The target is a putative restriction endonuclease domain-containing protein from Methylobacteriaceae.

Target sequence: MLPGGLCVPIDTQTAFEPDALVYCGERLAPDAITVPEPIIVIEVISPSTKQVDIGAKLLGYFRLPSLQHYLILDTERRTVIHHRRSTGDLIETRIAASGDLSLDPPGLTLAVASLFAEP

Starting antibody Fv, with each chain numbered sequentially: VH: QVQLVQSGAEVKKPGSSVKVSCKASGGSISRSRIGWVRQAPGQGLEWVGSVIPFFGTTNYARKFQGRVTITADKSSNIAYMELTSLRFEDTAVYYCARDRLTYSPYDIYLKSYYMDVWGQGTTVTVSS VL: QSALTQPPSASGSPGQSVTISCTGTYNGNDKYPYISWYQQHAGKVPKLMIFEDSKRPSGVPDRFSGSKSGNTASLTVSGLQAEDEADYYCSSYVFLRKAIVFGGGTKLTVL

The two are predicted to dock like this:
Amino acid sequence: MLPGGLCVPIDTQTAFEPDALVYCGERLAPDAITVPEPIIVIEVISPSTKQVDIGAKLLGYFRLPSLQHYLILDTERRTVIHHRRSTGDLIETRIAASGDLSLDPPGLTLAVASLFAEP
Amino acid sequence: QVQLVQSGAEVKKPGSSVKVSCKASGGSISRSRIGWVRQAPGQGLEWVGSVIPFFGTTNYARKFQGRVTITADKSSNIAYMELTSLRFEDTAVYYCARDRLTYSPYDIYLKSYYMDVWGQGTTVTVSS
Amino acid sequence: QSALTQPPSASGSPGQSVTISCTGTYNGNDKYPYISWYQQHAGKVPKLMIFEDSKRPSGVPDRFSGSKSGNTASLTVSGLQAEDEADYYCSSYVFLRKAIVFGGGTKLTVL
């Protein structure tokens, strides 16, 4: 099932296709179809999006030990919902409409305004 | 070897609906993104929307939001586009196409798509 | 209008080279992941000519080449032939809209 997209496998029956991702390691081969250990995943929601399964994706993505940040970009409200792995079994959630997001690890800083730039 | 074959021409009245089918052969569309593009007489290409059958994910151009429904039947390998509340301006050839996924390898891997296989087109004429 | 701007027409004589531009506005920067190009003969379905800015699908002659510099992508047709007379569209995927966009198209005339 090759060119359908980069999937992030969660278990033997569940995989997601994020809109963007970051992982550590060598560049993916041009024909790669999976990224098993992302550090950051980004999902975009907009008025044109028919299905929104934020809760299921939150649970699924954070079952991956590698995952540190899950960003949800709401294009209508121009806000970022930032879920980050915290101590213990906790996931810290912040909602930002401006300013910078600190994604550490891996040590990235993203300006919220730059995430919502459109052509 | 994938081929997309669309349903035949339609003549419709204003206010009615049309549903165009796009059957794939030579390969499954289950994990493929199937896009719909229209072209009014003498005009350019205009993206209408897409579906990824495996995920059930749909995206529609803002212009068509509320009037278009794109679906897929994975078992029959057919995608559908339904456009309601037809207007004279909806007269066009409607194409389905298979979107191929690629990722730009900048600092963050960003999705992109291009359309590598096209159906033959379905002419929809809206007239009274 | 789309966010991808093309000249409405271009022309050249047989054997010459013609370049068609496609300029995108995305935060004023050329940050589009990739540009693709489509050829459409009158009455025919579109055909993919270039993907990932510069790659050719199998069966597309190497006299068709693509490039991108800054916010402008270019399709160059060298060794122009009568059969190259067609409409040409650039296209990209807009990440925030999860949508494909097309340029307005360029009618290429072979003189």
């Amino acid at each position: 099932m090759l060119p359908g997209g980069l999937c992030v496998p969660i278990d033997t029956q569940t995989a997601f296709e994020p809109d963007a991702l970051v992982y550590c390691g060598e560049r993916l081969a041009p024909d790669a179809i999976t990224v098993p250990e992302p550090i950051i995943v980004i999902e975009v929601i907009s008025p044109s999006t028919k299905q929104v399964d934020i809760g299921a994706k939150l649970l699924g993505y954070f079952r991956l030990p590698s995952l540190q940040h899950y960003l949800i970009l709401d294009t209508e409200r121009r806000t970022v919902i930032h879920h980050r792995r915290s101590t213990g079994d906790l996931i810290e959630t912040r909602i930002a409409a401006s300013g910078d997001l600190s994604l550490d690890p891996p040590g990235l800083t993203l300006a919220v305004a730059s995430l919502f730039a459109e052509p | 070897q994938v081929q997309l074959v669309q349903s035949g021409a339609e003549v419709k009245k204003p206010g009615s609906s049309v549903k165009v089918s796009c059957k794939a052969s030579g390969g499954s569309i289950s994990r493929s993104r199937i896009g719909w593009v229209r072209q009014a007489p003498g005009q350019g290409l205009e993206w209408v929307g897409s579906v990824i059958p495996f995920f059930g994910t749909t995206n529609y151009a803002r212009k068509f939001q509320g009037r278009v429904t794109i679906t897929a039947d994975k078992s029959s390998n057919i995608a559908y586009m339904e456009l309601t509340s037809l207007r004279f301006e909806d007269t066009a050839v409607y194409y389905c196409a298979r979107d191929r996924l690629t990722y730009s390898p900048y600092d963050i891997y960003l999705k992109s798509y291009y359309m590598d296989v096209w159906g033959q087109g379905t002419t929809v004429t809206v007239s009274s | 209008q789309s966010a991808l701007t093309q000249p409405p027409s271009a022309s050249g004589s047989p054997g010459q080279s013609v370049t068609i531009s496609c300029t995108g506005t995305y935060n004023g920067n050329d940050k589009y992941p990739y540009i693709s190009w489509y050829q459409q003969h009158a009455g025919k379905v579109p055909k993919l000519m270039i993907f990932e800015d510069s790659k050719r699908p199998s069966g597309v002659p190497d006299r068709f080449s693509g490039s991108k510099s800054g916010n402008t992508a270019s399709l160059t047709v060298s060794g122009l032939q009568a059969e190259d007379e067609a409409d040409y569209y650039c296209s990209s995927y807009v990440f925030l809209r999860k949508a494909i966009v097309f340029g307005g198209g360029t009618k290429l005339t072979v003189l």

All structures and binding changes here come from a computer model that evaluates predicted interfaces, and none has been measured.

What happens with phenylalanine in place of heavy-chain Ile52, a CDR-H2 residue that grazes target Glu17? The mutation is predicted to be deleterious, and the starting design remains the parent sequence. The variant cannot be placed reliably on the target, so no contacts explain why.

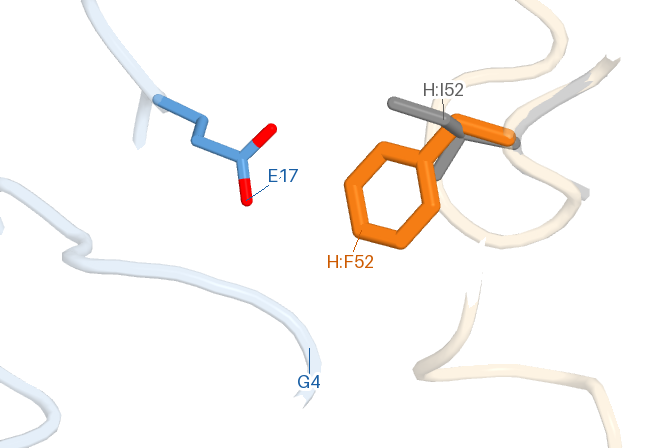
Phenylalanine in place of heavy-chain Ile52, overlaid on the parent pose near target Gly4 and Glu17, with the old side chain gray, the new one orange and the target blue. Only one of the repeated predictions is pictured each time, with dashes for its possible hydrogen bonds; only those that persist from model to model count as bonds in the text.

How does asparagine fare in place of heavy-chain Pro105, whose backbone hydrogen-bonds from CDR-H3 to target Arg27? It is predicted to be neutral and is not adopted. Light-chain Tyr26 loses its packing on target Glu118 and Pro119, but the Arg27 bond survives, probably because it needs only the backbone.

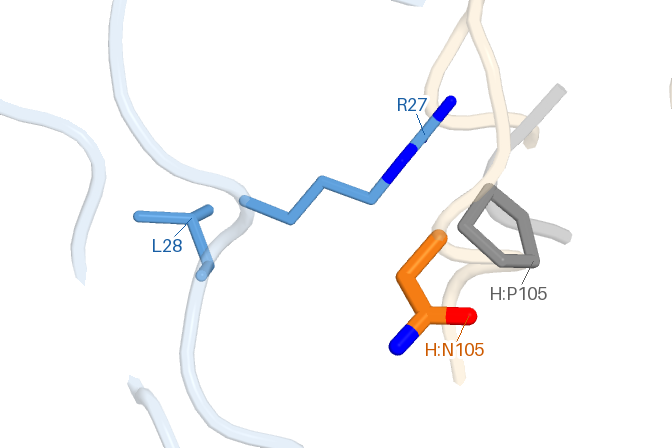
Asparagine in place of heavy-chain Pro105, near target Arg27 and Leu28.

What about tryptophan in place of heavy-chain Tyr103 and asparagine in place of heavy-chain Lys111? In CDR-H3, the tyrosine packs against target Leu6 and hydrogen-bonds to the backbone of target Pro18, while the lysine forms salt bridges with target Glu17 and Asp19. The pair is computed to be unfavorable and is dropped. No dependable pose emerges. Losing the charge beside those acids is a plausible cause, though the bulkier ring may contribute.

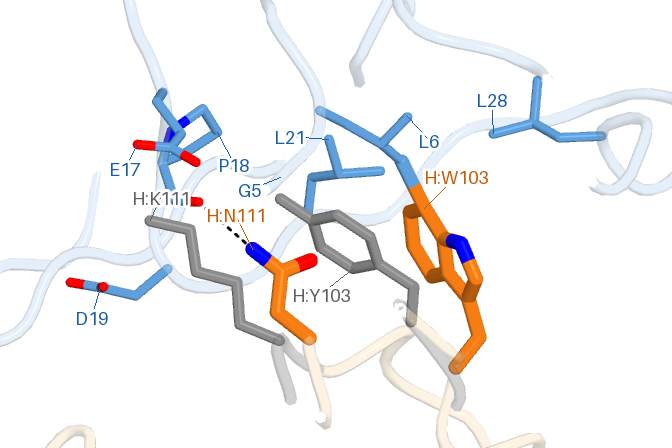
Tryptophan at heavy-chain 103 and asparagine at 111, with target Leu6, Glu17, Pro18 and Asp19.

What follows from proline in place of heavy-chain Leu110 and tyrosine in place of light-chain Phe95? The leucine brushes target Asp19 and Ala20, and the CDR-L3 phenylalanine rests on both and on target Val44. The predicted effect is negative, so the parent sequence stands. The binding arrangement becomes uncertain. Proline may distort CDR-H3, or the added hydroxyl may fit poorly against the target's strands.

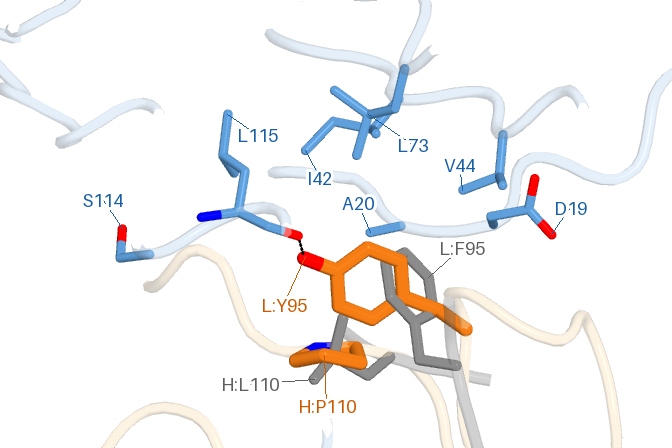
Proline at heavy-chain 110 and tyrosine at light-chain 95, with target Asp19, Ala20 and Val44.

What does arginine do in place of light-chain Lys98? This CDR-L3 lysine makes a salt bridge with target Asp19, and both packs on target Val44 and hydrogen-bonds to its backbone. The mutation is predicted to be deleterious and is discarded, with no reliable pose. Since the charge is preserved, the site probably also depends on shape, suiting lysine's compact tip over a broad guanidinium group.

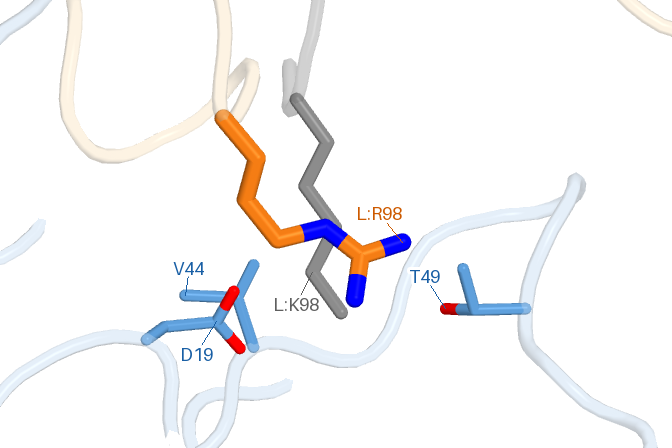
Arginine in place of light-chain Lys98, with target Asp19, Val44 and Thr49.

How does the design respond to glutamine in place of heavy-chain Pro105 and arginine in place of heavy-chain Lys111? The proline's backbone bonds to target Arg27, and the lysine pairs with target Glu17 and Asp19. This step is computed to be unfavorable and is not kept. The complex is poorly defined. Because position 105 tolerates asparagine, suspicion falls on arginine's fit between the acids, but neither mutation is tested alone.

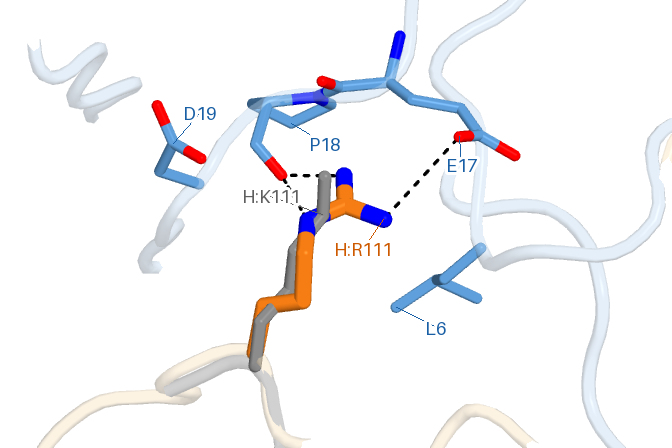
Arginine in place of heavy-chain Lys111, with target Glu17, Pro18 and Asp19.

What comes of arginine in place of heavy-chain Leu101, which lies against target Gly5 from CDR-H3? It is predicted to be beneficial and enters the parent sequence. Arginine hydrogen-bonds to the Gly5 backbone, while light-chain Tyr26 loses contact with target Glu118. This glycine-rich target loop exposes its backbone, which likely rewards a long hydrogen-bond donor more than a hydrocarbon side chain.

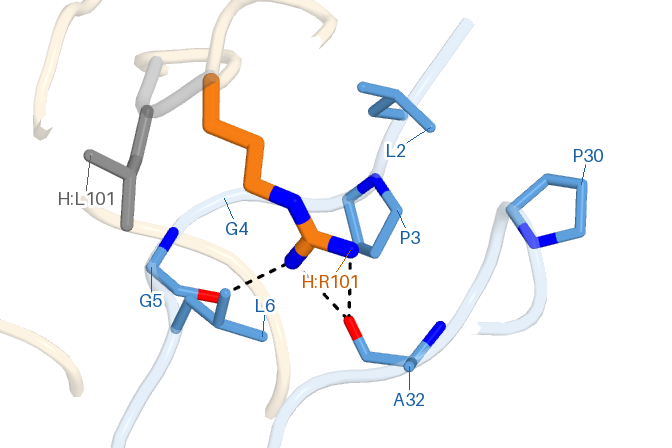
Arginine in place of heavy-chain Leu101, with target Gly5, Pro30 and Ala32.

What about methionine in place of heavy-chain Arg31, in CDR-H1, and aspartate in place of heavy-chain Ile52? Neither old residue touches the target consistently in this parent sequence. The predicted effect is strongly negative, and both mutations are dropped. No trustworthy pose remains. Lost contacts do not account for this, but the shift toward negative charge near target Glu17 might.

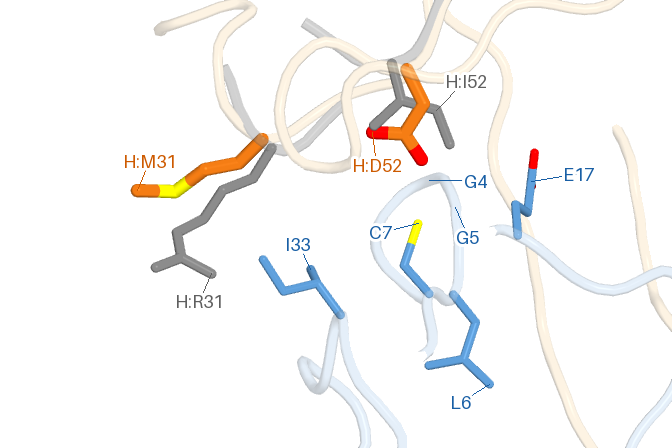
Methionine at heavy-chain 31 and aspartate at 52, overlaid on the parent pose near target Gly4, Glu17 and Ile33.

How does arginine fare in place of heavy-chain Ser32, a CDR-H1 residue with no lasting target contact? It is computed to be highly unfavorable and is left out. The model finds no convincing arrangement. The contacts offer no explanation, though so large a side chain could crowd its own loop or the target's N-terminus.

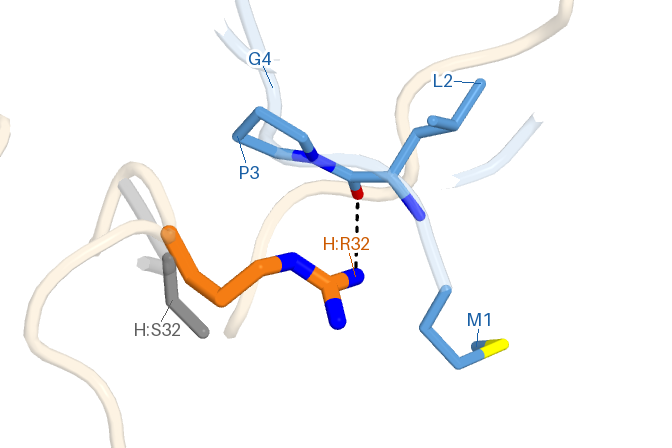
Arginine in place of heavy-chain Ser32, near target Met1 through Gly4.

What happens with valine in place of light-chain Leu96, which reaches from CDR-L3 to target Thr75 and the helical Phe116? The mutation is predicted to be strongly deleterious, so leucine stays. The pose becomes unreliable. Valine is also hydrophobic, but it is shorter and branches nearer the backbone, so it probably cannot fill the same space.

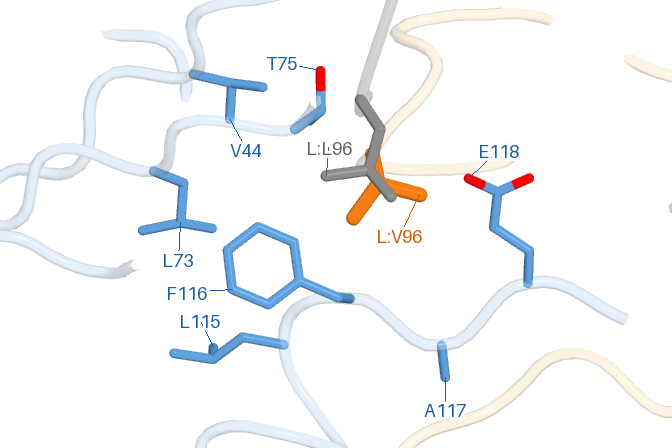
Valine in place of light-chain Leu96, with target Thr75, Leu115 and Phe116.

What follows from isoleucine in place of heavy-chain Arg101 and asparagine in place of heavy-chain Tyr103? The arginine bonds to the backbone of target Gly5, and the tyrosine now only skims target Leu2. The predicted effect is large and negative, and the parent sequence is unchanged. No clear binding mode appears. Isoleucine cannot supply arginine's hydrogen bond, although losing the aromatic ring may matter too.

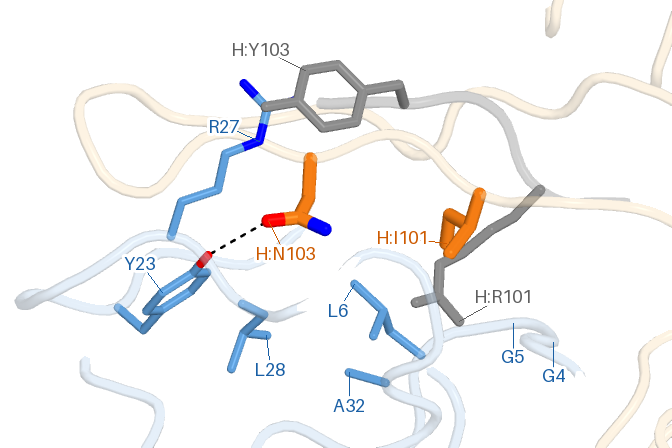
Isoleucine at heavy-chain 101 and asparagine at 103, with target Gly5, Leu6 and Tyr23.

What do glutamine in place of heavy-chain Arg100 and glycine in place of heavy-chain Asp107 do? Within CDR-H3, the arginine packs on target Pro3 and the aspartate lightly touches target Val22. Together they are computed to be favorable, and both are carried forward. The pose shifts, with Gln100 brushing the target's N-terminus and the Gly107 backbone hydrogen-bonding to target Tyr23. Heavy-chain Tyr106 gains packing and a hydrogen bond at target Gly25, heavy-chain Phe55 meets target Thr34, and the bond from heavy-chain Pro105 to target Arg27 is lost. Glycine may let the backbones approach more closely, but its share of the gain is not isolated.

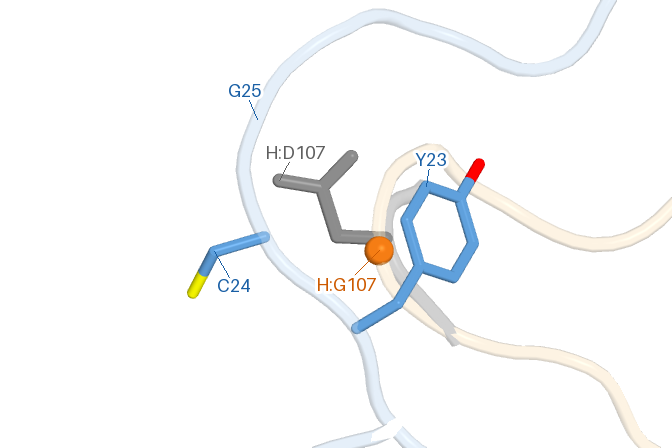
Glycine in place of heavy-chain Asp107, with target Tyr23, Cys24 and Gly25.

How about glutamate in place of heavy-chain Arg101 and aspartate in place of light-chain Asn29? The arginine now bonds to the backbones of target Gly5 and Ala32, while the CDR-L1 asparagine grazes target Ala117. The pair is predicted to be severely deleterious and is set aside, with no credible pose. Glutamate cannot donate hydrogen bonds to backbone carbonyls, a likely cause, though the second added acid may contribute.

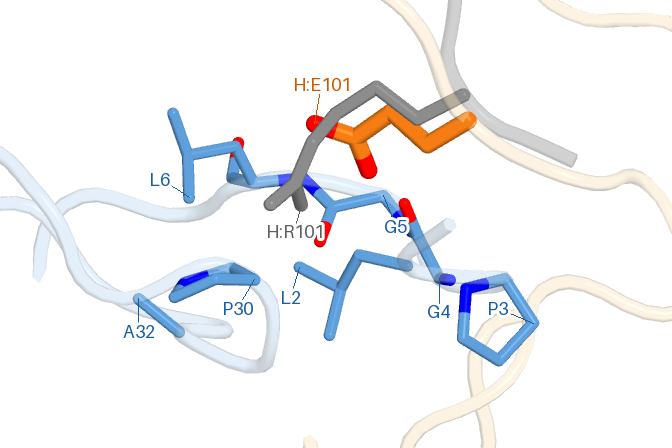
Glutamate in place of heavy-chain Arg101, overlaid on the parent pose near target Gly5, Pro30 and Ala32.

What comes of glycine in place of heavy-chain Thr57, a CDR-H2 residue in faint contact with target Cys7 and Glu17? The predicted effect is positive, and glycine joins the parent sequence. It makes no steady contact itself. Instead, heavy-chain Phe55 moves from target Thr34 to Glu17, heavy-chain Arg101 packs on target Leu6, and heavy-chain Tyr113 bonds to the backbone of target Gly4. Heavy-chain Phe54 and Lys111 lose packing on target Ile33 and Glu17, respectively. The benefit seems indirect, perhaps from letting CDR-H2 settle differently.

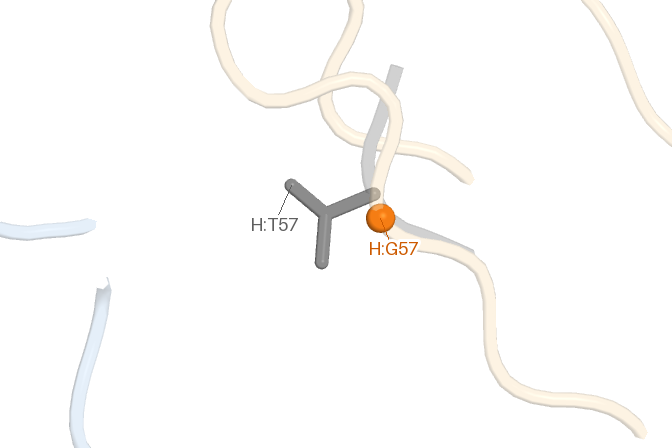
Glycine in place of heavy-chain Thr57, with the old binder overlaid on the new pose and no target residue close enough to draw.

What happens with valine in place of heavy-chain Leu110 and isoleucine in place of heavy-chain Lys111? The leucine brushes target Asp19 and Ala20, and the lysine holds its salt bridges to target Glu17 and Asp19. This step is computed to be very unfavorable and is rejected. The antibody has no settled placement. Leaving the acids without their partner is the likeliest reason, although valine's effect is not separated.

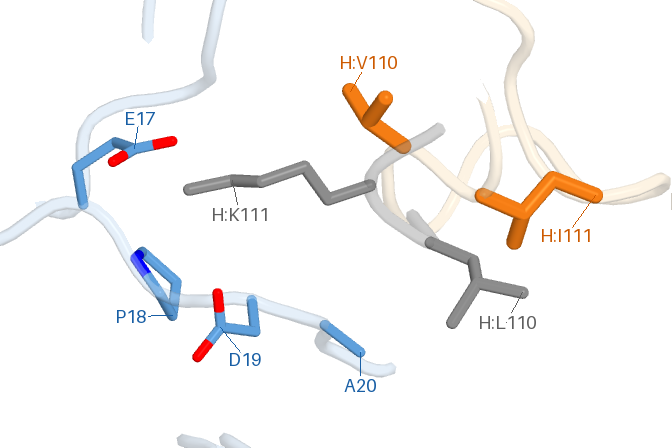
Valine at heavy-chain 110 and isoleucine at 111, overlaid on the parent pose near target Glu17 through Ala20.

How does phenylalanine fare in place of light-chain Asp30, a CDR-L1 residue without steady target contact? It is predicted to be neutral, and aspartate is retained. Light-chain Tyr26 regains packing on target Glu118, but the new ring finds no consistent partner, which probably explains the indifference.

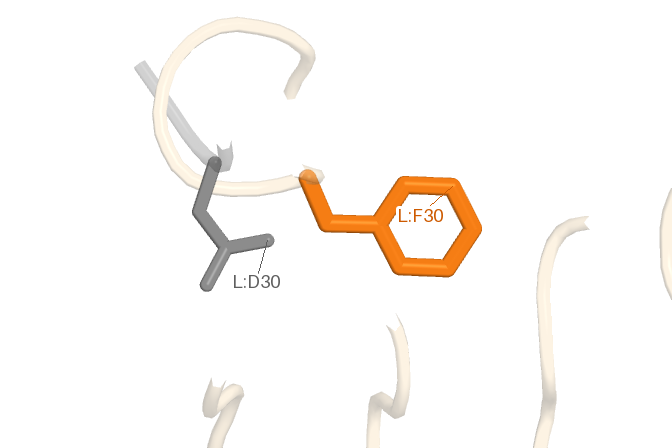
Phenylalanine in place of light-chain Asp30, with no target residue close enough to draw.

What about phenylalanine in place of heavy-chain Ile52 together with serine in place of heavy-chain Asp99? The isoleucine now grazes target Gly4, Gly5 and Glu17, and the CDR-H3 aspartate has no steady contact. The pair is predicted to be beneficial and is adopted. Phe52 packs against target Gly4, Gly5, Cys7, Glu17 and Ile33, while Ser99 skims Gly4. Heavy-chain Arg33 gains a salt bridge to target Glu17 and bonds to the Gly4 backbone as heavy-chain Tyr113 lets go. Heavy-chain Arg31 bonds to the backbone of target Asp31. Phenylalanine alone is computed to be unfavorable in the starting design, so its fit here may depend on Ser99, the intervening mutations, or both.

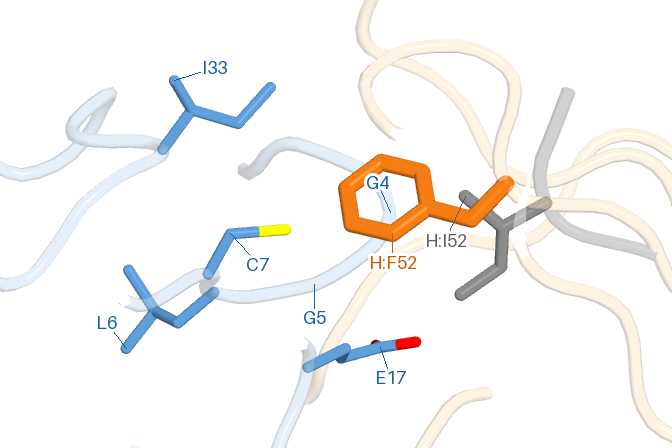
Phenylalanine in place of heavy-chain Ile52, with target Gly4, Gly5, Cys7, Glu17 and Ile33.

This is the best design overall, predicted to bind far better than the start through a confidently modelled interface. It carries heavy-chain Phe52, Gly57, Ser99, Gln100, Arg101 and Gly107, with the light chain unchanged.

Final sequence: VH: QVQLVQSGAEVKKPGSSVKVSCKASGGSISRSRIGWVRQAPGQGLEWVGSVFPFFGGTNYARKFQGRVTITADKSSNIAYMELTSLRFEDTAVYYCARSQRTYSPYGIYLKSYYMDVWGQGTTVTVSS VL: QSALTQPPSASGSPGQSVTISCTGTYNGNDKYPYISWYQQHAGKVPKLMIFEDSKRPSGVPDRFSGSKSGNTASLTVSGLQAEDEADYYCSSYVFLRKAIVFGGGTKLTVL

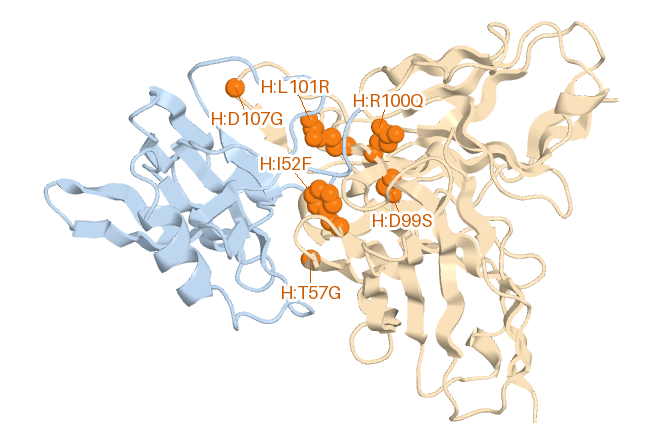
The final complex, with the target pale blue, the binder pale orange and side chains that differ from the start as orange spheres.

For this target, the predictions favor positive charge around Glu17 and Asp19, supplied by heavy-chain Arg33, heavy-chain Lys111 and light-chain Lys98. They favor a long donor, heavy-chain Arg101, for the exposed backbone of target Gly5, Pro30 and Ala32. Heavy-chain Gly107 and Tyr109 pair backbone to backbone with target Tyr23 and Leu21, and glycine also suits heavy-chain 57.

The modelled packing relies on heavy-chain Phe52, Phe54 and Phe55 around target Cys7, light-chain Phe95 on target Ala20 and Val44, and light-chain Leu96 on target Thr75 and Phe116. The predictions argue against shortening that leucine, putting arginine at heavy-chain 32, or replacing light-chain Lys98, even with arginine. On the evidence of paired mutations only, they also discourage replacing heavy-chain Lys111 or placing acids at heavy-chain 52 and 101.